The target was pyroglutamyl-peptidase I from Staphylococcaceae, an enzyme that removes pyroglutamate from the amino terminus of peptides. Its site combined acid-rich helices, an exposed strand and neighbouring loops, and the binder was a nanobody of 118 residues. All structures and outcomes described here were computed predictions, and none was measured experimentally.

Target sequence: MKKLLLTGYEPFLKFKTNPTQSVVESLEGKVIGDYKIIGKVYPVVFKEINALIEQDIEDIEPDAVVSLGLASGISSIHLERIAINTIDGRKDNTGFKPDGEKIYENGADGIFSTLPLKQLESALLDENIPVNISNSAGTYLCNNLMYSELHYLQQKELDIPAGFIHVPPSHEIGIAQRVPSWSQEDITRAIHIIIENLQSN

Starting nanobody: QVQLVESGGGLVQPGGSLRLSCAASGFTLSGYYMIWVRQAPGKGPEWIAYIYKDVPLLRDDSTKGRFTISRDNAKNTLYLQMTSLKPEDTALYYCARRHPVKLDKLYRGPGTQVTVSS

This is the structural model for those sequences.
Amino acid sequence: MKKLLLTGYEPFLKFKTNPTQSVVESLEGKVIGDYKIIGKVYPVVFKEINALIEQDIEDIEPDAVVSLGLASGISSIHLERIAINTIDGRKDNTGFKPDGEKIYENGADGIFSTLPLKQLESALLDENIPVNISNSAGTYLCNNLMYSELHYLQQKELDIPAGFIHVPPSHEIGIAQRVPSWSQEDITRAIHIIIENLQSN
Amino acid sequence: QVQLVESGGGLVQPGGSLRLSCAASGFTLSGYYMIWVRQAPGKGPEWIAYIYKDVPLLRDDSTKGRFTISRDNAKNTLYLQMTSLKPEDTALYYCARRHPVKLDKLYRGPGTQVTVSS
């Protein structure tokens, strides 16, 4: 039985929920396609997130890594193509504010997802699920995690599918921010379909 | 039965140091996020530090490098080392655990009082 590490984030700022947390809780321990799902929900922090994901990859030895993040203001699933070697944005939950630093001083400027993005896009479209391949994961926590896991996998010469997916807000967040939102069920279903289509052939 | 019991609090002068302990029973510390939280009278709870496996997470805006979180897996005990204590650090300090996947209500201990006063 192959293992898929599925990651999400705890709630950020004033919100009581995070849709990625809910997806991870829902799918944890299930068998989807060839994968047993091993879930992790991470804190919203910059300085420590690379160590957390590296230790979890080391301990779990996954055969795939799918990381999830909330992006306010999107109305489709975003399959992220590239992470860039930069952190910038507002304060995290520790109070740390990045200011354009590199994630790894000697790292590549950008690292591509190794998920089969075109195949996943087609699978979601076949199920009438709005989806885009995105060329910017931003420079905040999501990009930082995506870059860190891809960089680590490259350094360990681990050739497994890995990448980052941004999801739209759940209704609690959509109401509060006055932005488009999805039902939690639809968000979870989209991720389930993605994992089903990560067949290890 | 899950139990968390804090100790090591007390009265200390400004600039002093304390090491708080949190003895855990009924579960293995290393499988959970372990958290130190403090609550001053009339104020809401404030998380101070997390540790998961070997990764500490410290709140920069309130600790400014004065606190260190650690654990001893053999003793199943969580620690908070506090230095350069200030009167505003006066609070009830308690430890809590949080599951890394199921973000249920925190299990917490009764806490240990830290009072920083001359």

Residues were numbered sequentially along each chain, without an antibody numbering scheme. Each trial was compared with its parent, the best design up to that point.

The first trial replaced Y with N at position 33, in CDR1, where the tyrosine lay against target P43 and hydrogen-bonded to the backbone of target V41. The variant scored below the parent and could not be placed reliably on the target. Asparagine probably lacked both the reach and the broad face of the ring.

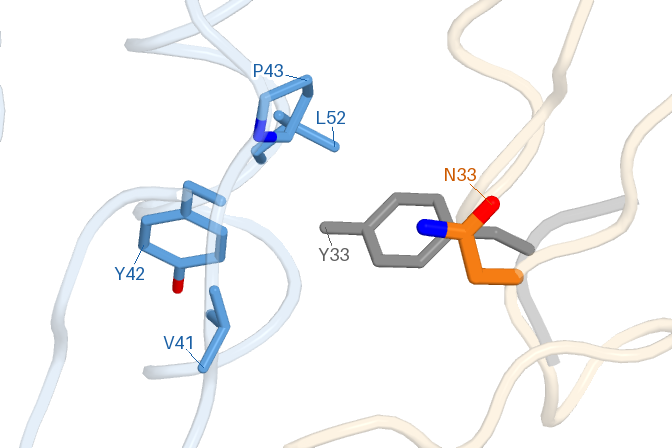
Y to N at position 33, with the old side chain gray, the new one orange, and target V41, Y42, P43 and L52 blue. The close-ups each come from a single predicted structure, whose polar contacts are dashed; the text goes by what most predictions agree on, which may be fewer bonds.

In CDR2, V to N at position 55 altered a residue nestled against target E48, A51, L52 and Q55. This design scored far below the parent, with no dependable binding geometry. A polar amide was probably a poor match for the hydrocarbon surface of that helix.

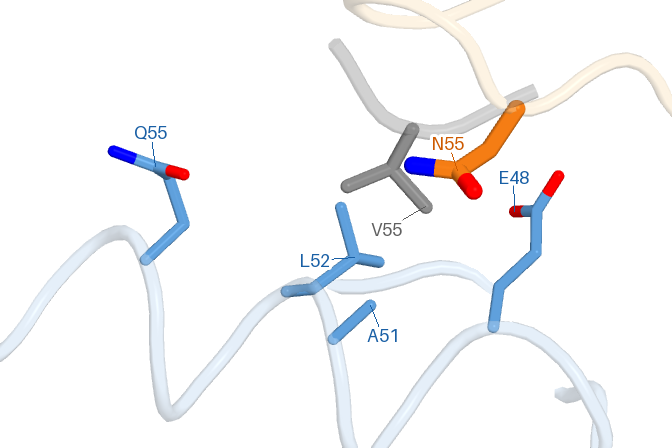
V to N at position 55, beside target E48, A51, L52 and Q55.

The next trial combined K to T at position 53, R to W at position 59 and R to W at position 98. Binder K53 had formed salt bridges with target D56 and D59, R59 had rested on target T94, and R98, in CDR3, had paired with target E10. The combination scored far below the parent, and its placement was uncertain. Lost charge pairing was a plausible cause, though no single replacement could be blamed.

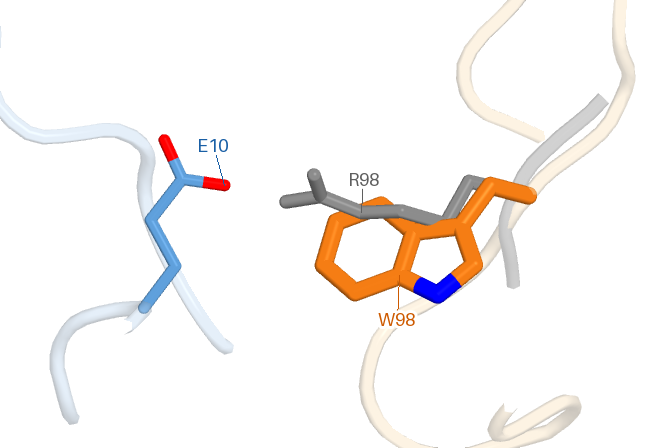
R to W at position 98, overlaid on the parent's pose near target E10.

Y to F at position 52 came with R to G at position 59 and L to Y at position 103. Binder Y52 had hydrogen-bonded to target K40 and touched target L52, while R59 met target T94 and L103 lay against target E10, Q21 and V41. The result scored below the parent and gave no trustworthy complex. The missing hydroxyl, a looser backbone or crowding at position 103 might each have contributed.

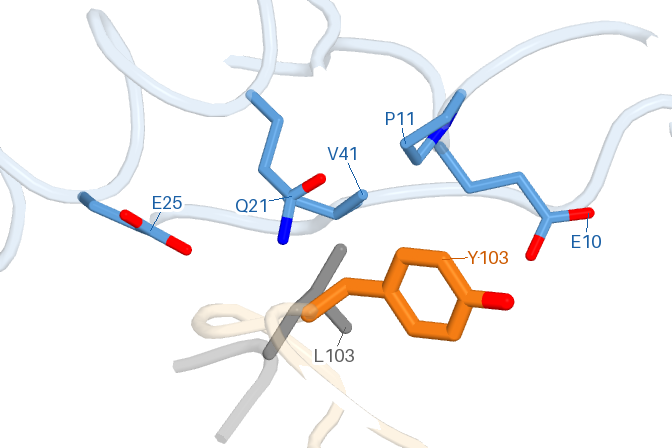
L to Y at position 103, among target E10, Q21, E25 and V41.

Y to R at position 50 changed a CDR2 residue that only grazed target E10. It scored below the parent, without a settled orientation. A nearby acid was apparently not enough to favor arginine, and the sparse contacts left the reason open.

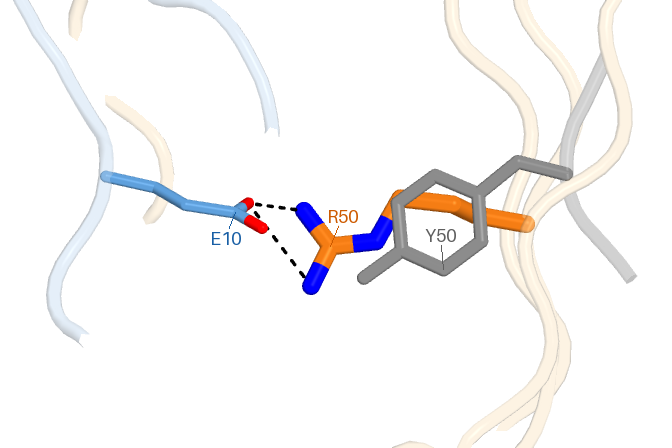
Y to R at position 50, near target E10.

Another trial joined Y to L at position 33, P to W at position 100 and L to H at position 103. All the original residues contacted target V41, the proline through a hydrogen bond between backbones. The variant scored far below the parent. Its contacts could not be assigned, but exchanging a rigid proline for a bulky tryptophan may have reshaped CDR3, among other effects.

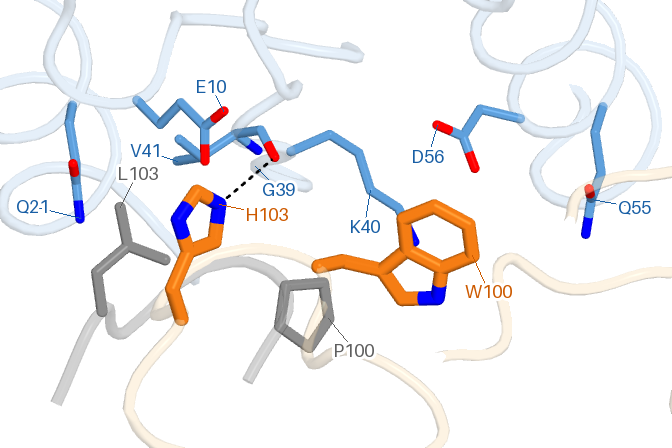
L to H at position 103 and P to W at position 100, with target residues including E10, Q21, K40 and V41.

V to P at position 55, R to K at position 98 and L to Y at position 103 were then made together. The valine had touched the helix bearing target A51, while the arginine and leucine both met target E10. This set scored far below the parent and yielded no reliable arrangement. Backbone strain, shorter reach and added bulk were possible causes that could not be separated.

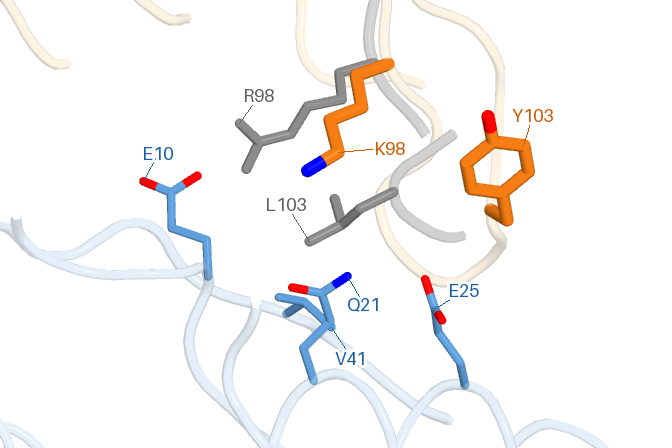
L to Y at position 103 and R to K at position 98, overlaid on the parent's pose by target E10, Q21, E25 and V41.

L to Y at position 57 enlarged a CDR2 side chain seated against target P43, V45 and E48. Tyrosine scored far below leucine, and the binder's position became doubtful. The patch probably accommodated a compact aliphatic group more readily than a long, rigid ring.

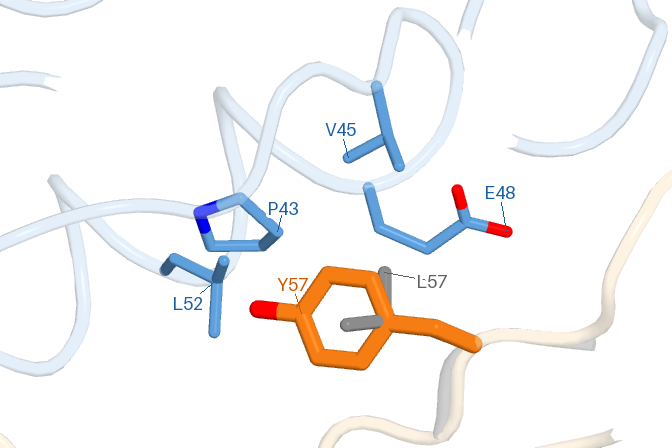
L to Y at position 57, overlaid on the parent's pose with target P43, V45, E48 and L52.

R to Y at position 98 changed only the salt-bridge partner of target E10. The design scored far below the parent. No clear complex emerged, but the result suggested that arginine's charge, its shape or both mattered here.

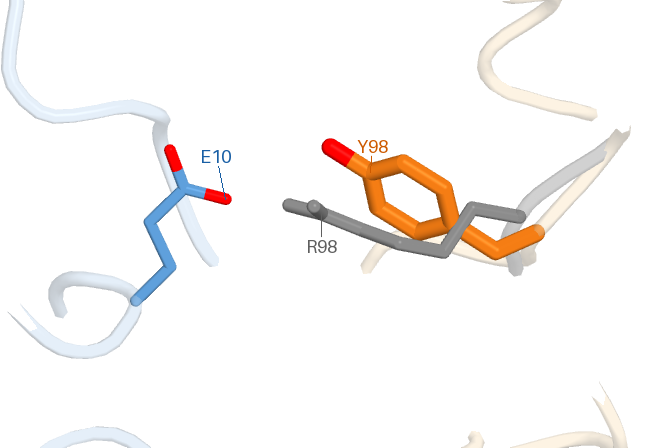
R to Y at position 98, overlaid on the parent's pose beside target E10.

Y to A at position 33 removed the side chain that met target V41 and P43. Alanine scored below the parent and left the docking unresolved. As with asparagine, a small residue seemed unable to stand in for the ring.

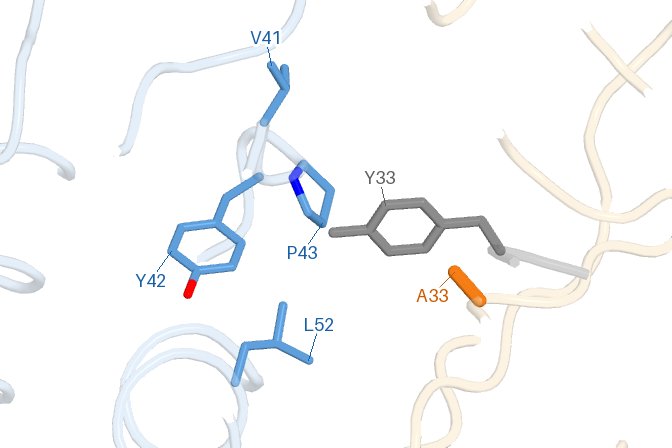
Y to A at position 33, facing target V41, Y42, P43 and L52.

L to V at position 103 shortened the CDR3 residue that touched target E10, Q21 and V41 and bonded through its backbone to target E25. The variant scored above the parent and took its place. Valine kept these contacts except that with E10. Elsewhere, binder Y33 lost its hydrogen bond, V55 its contact with target Q55, and L57 its contact with target P43. The contacts did not explain the gain, although a beta-branched residue may have steadied the loop.

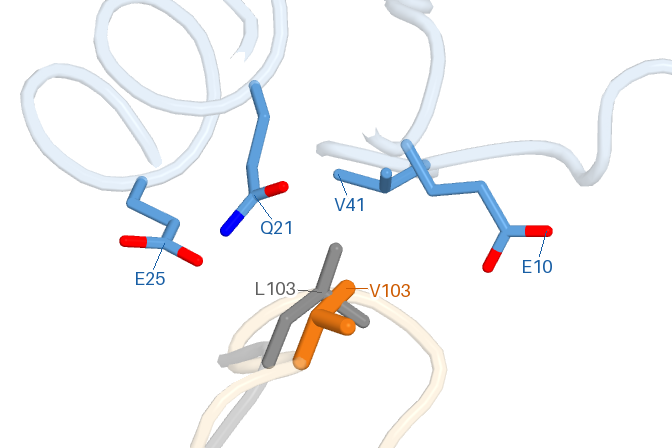
L to V at position 103, with target E10, Q21, E25 and V41.

With V103 carried forward, R to H at position 59 replaced a residue that now only brushed target N93 and T94. Histidine scored below the parent. It stayed in faint contact with T94, but the neighbouring framework residue D60 lost its backbone hydrogen bond to that threonine. This may have outweighed the relief of a like-charge approach between binder D104 and target E25.

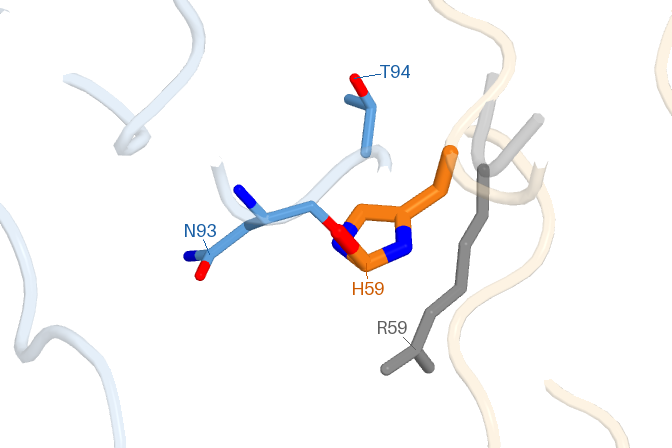
R to H at position 59, near target N93 and T94.

Y to P at position 33 exchanged the ring that still leaned on target P43. The design scored far below the parent. Proline made no lasting target contact, although binder L57 now reached target P43 and binder K102 reached target E25. Besides removing the aromatic surface, proline may have distorted the local backbone.

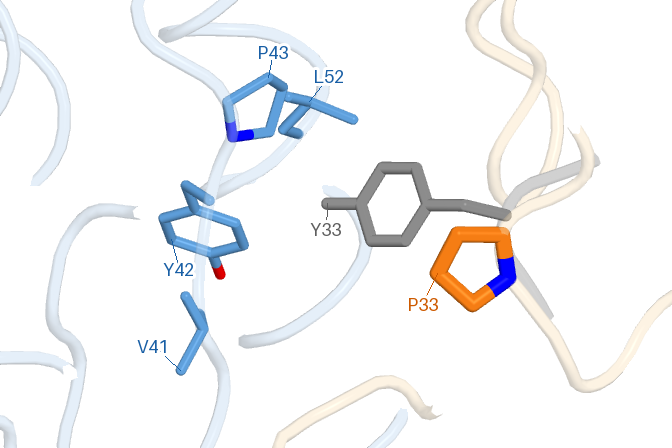
Y to P at position 33, opposite target V41, Y42, P43 and L52.

Within CDR2, D to K at position 54 accompanied L to I at position 57 and L to Y at position 58. Binder L57 had sat against target V45 and E48, while D54 and L58 merely skimmed target Q55 and T94, respectively. Together the replacements scored above the parent, and all were kept. The backbone of K54 hydrogen-bonded to target Q55, I57 preserved the leucine's contacts, and Y58 lightly touched target E48 and T94. Reversing a negative charge near an acidic helix plausibly helped, but no replacement was tested alone.

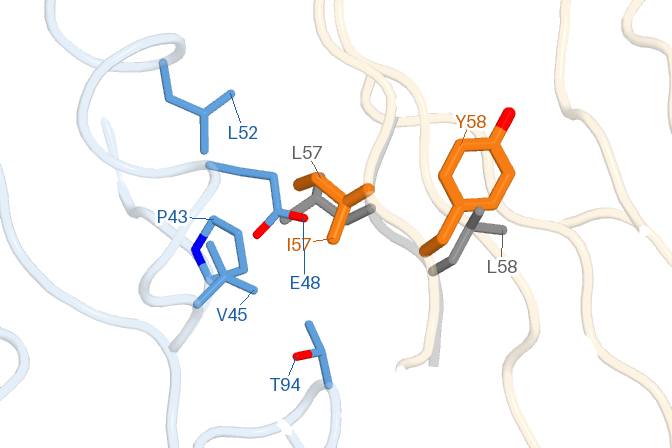
L to I at position 57 and L to Y at position 58, with target P43, V45, E48, L52 and T94.

On this new parent, Y to A at position 33 again removed the ring from target P43. The variant scored below the parent. Alanine had no stable partner, and binder K54 lost its bond to target Q55. New contacts from binder W47, Y52 and D61 apparently did not compensate.

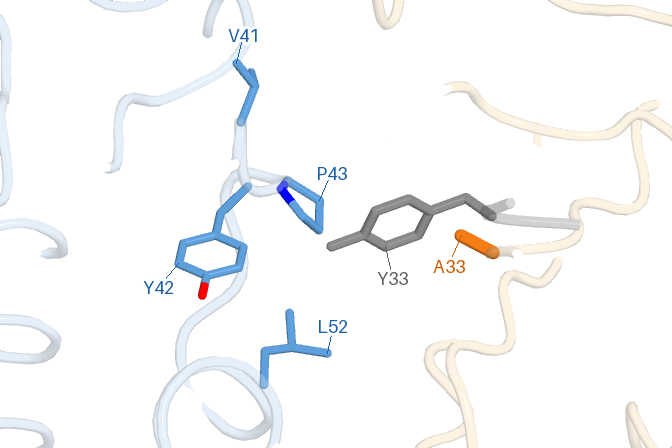
Y to A at position 33, shown with target V41, Y42, P43 and L52.

Y to L at position 33 was combined with I to T at position 57 and R to Y at position 59. The tyrosine had covered target P43, the isoleucine had met target V45 and E48, and the arginine had brushed target N93 and T94. This design scored far below the parent. The binder adopted a different pose, with L33 against target E48, A51 and Q55, and neither T57 nor Y59 steadily engaged. Weakened packing around target P43 and V45 may have allowed the shift.

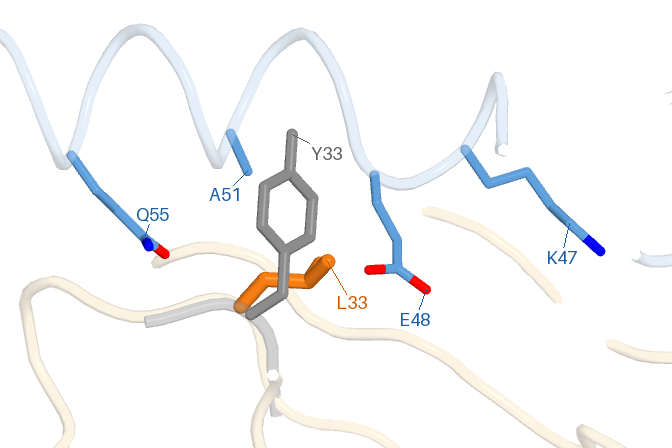
Y to L at position 33, with the parent laid onto the new pose near target K47, E48, A51 and Q55.

K to L at position 53, R to L at position 98 and K to N at position 102 each removed a positive charge. Binder K53 had paired with target D56 and D59, R98 had bonded to target E10 and the V41 backbone, and K102 had grazed target E25. The variant scored far below the parent. L53 touched target Q55, L98 met target F15, and N102 remained marginal. Added contacts from binder Y33, W47 and Y50 seemingly could not offset the lost salt bridges, though individual effects were not isolated.

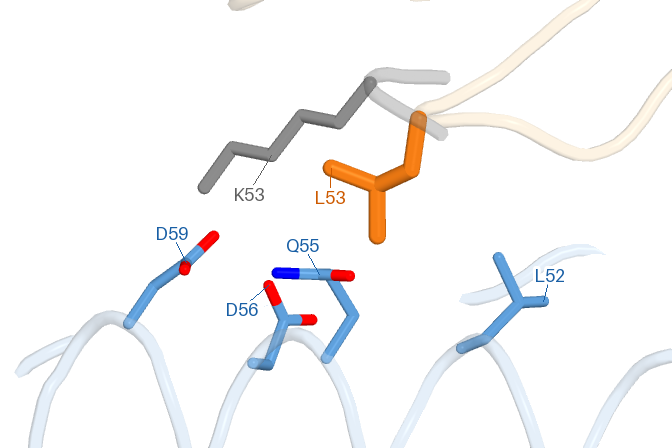
K to L at position 53, beside target L52, Q55, D56 and D59.

The best design overall carried K54, I57, Y58 and V103. It scored far above the starting nanobody, and its interface was predicted with moderate confidence.

Final sequence: QVQLVESGGGLVQPGGSLRLSCAASGFTLSGYYMIWVRQAPGKGPEWIAYIYKKVPIYRDDSTKGRFTISRDNAKNTLYLQMTSLKPEDTALYYCARRHPVKVDKLYRGPGTQVTVSS

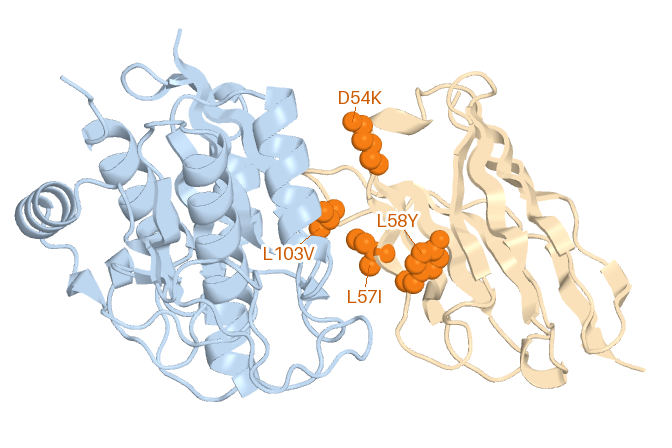
The final complex, with the target pale blue, the binder pale orange and side chains that differ from the start as orange spheres.

The predictions favored a binder that met this target's acids with positive charges, K53 against target D56 and D59, and R98 against target E10. They favored compact aliphatic side chains at positions 55, 57 and 103, and tyrosine at position 33 over target P43. The best design also retained Y50, Y52 and R59, along with backbone hydrogen bonds from P100 to target V41 and from D60 to target T94. The replacements to avoid, by the same predictions, were small residues or proline at position 33, arginine at 50, a polar amide at 55, a large ring at 57, histidine at 59, and those that stripped away the salt bridges.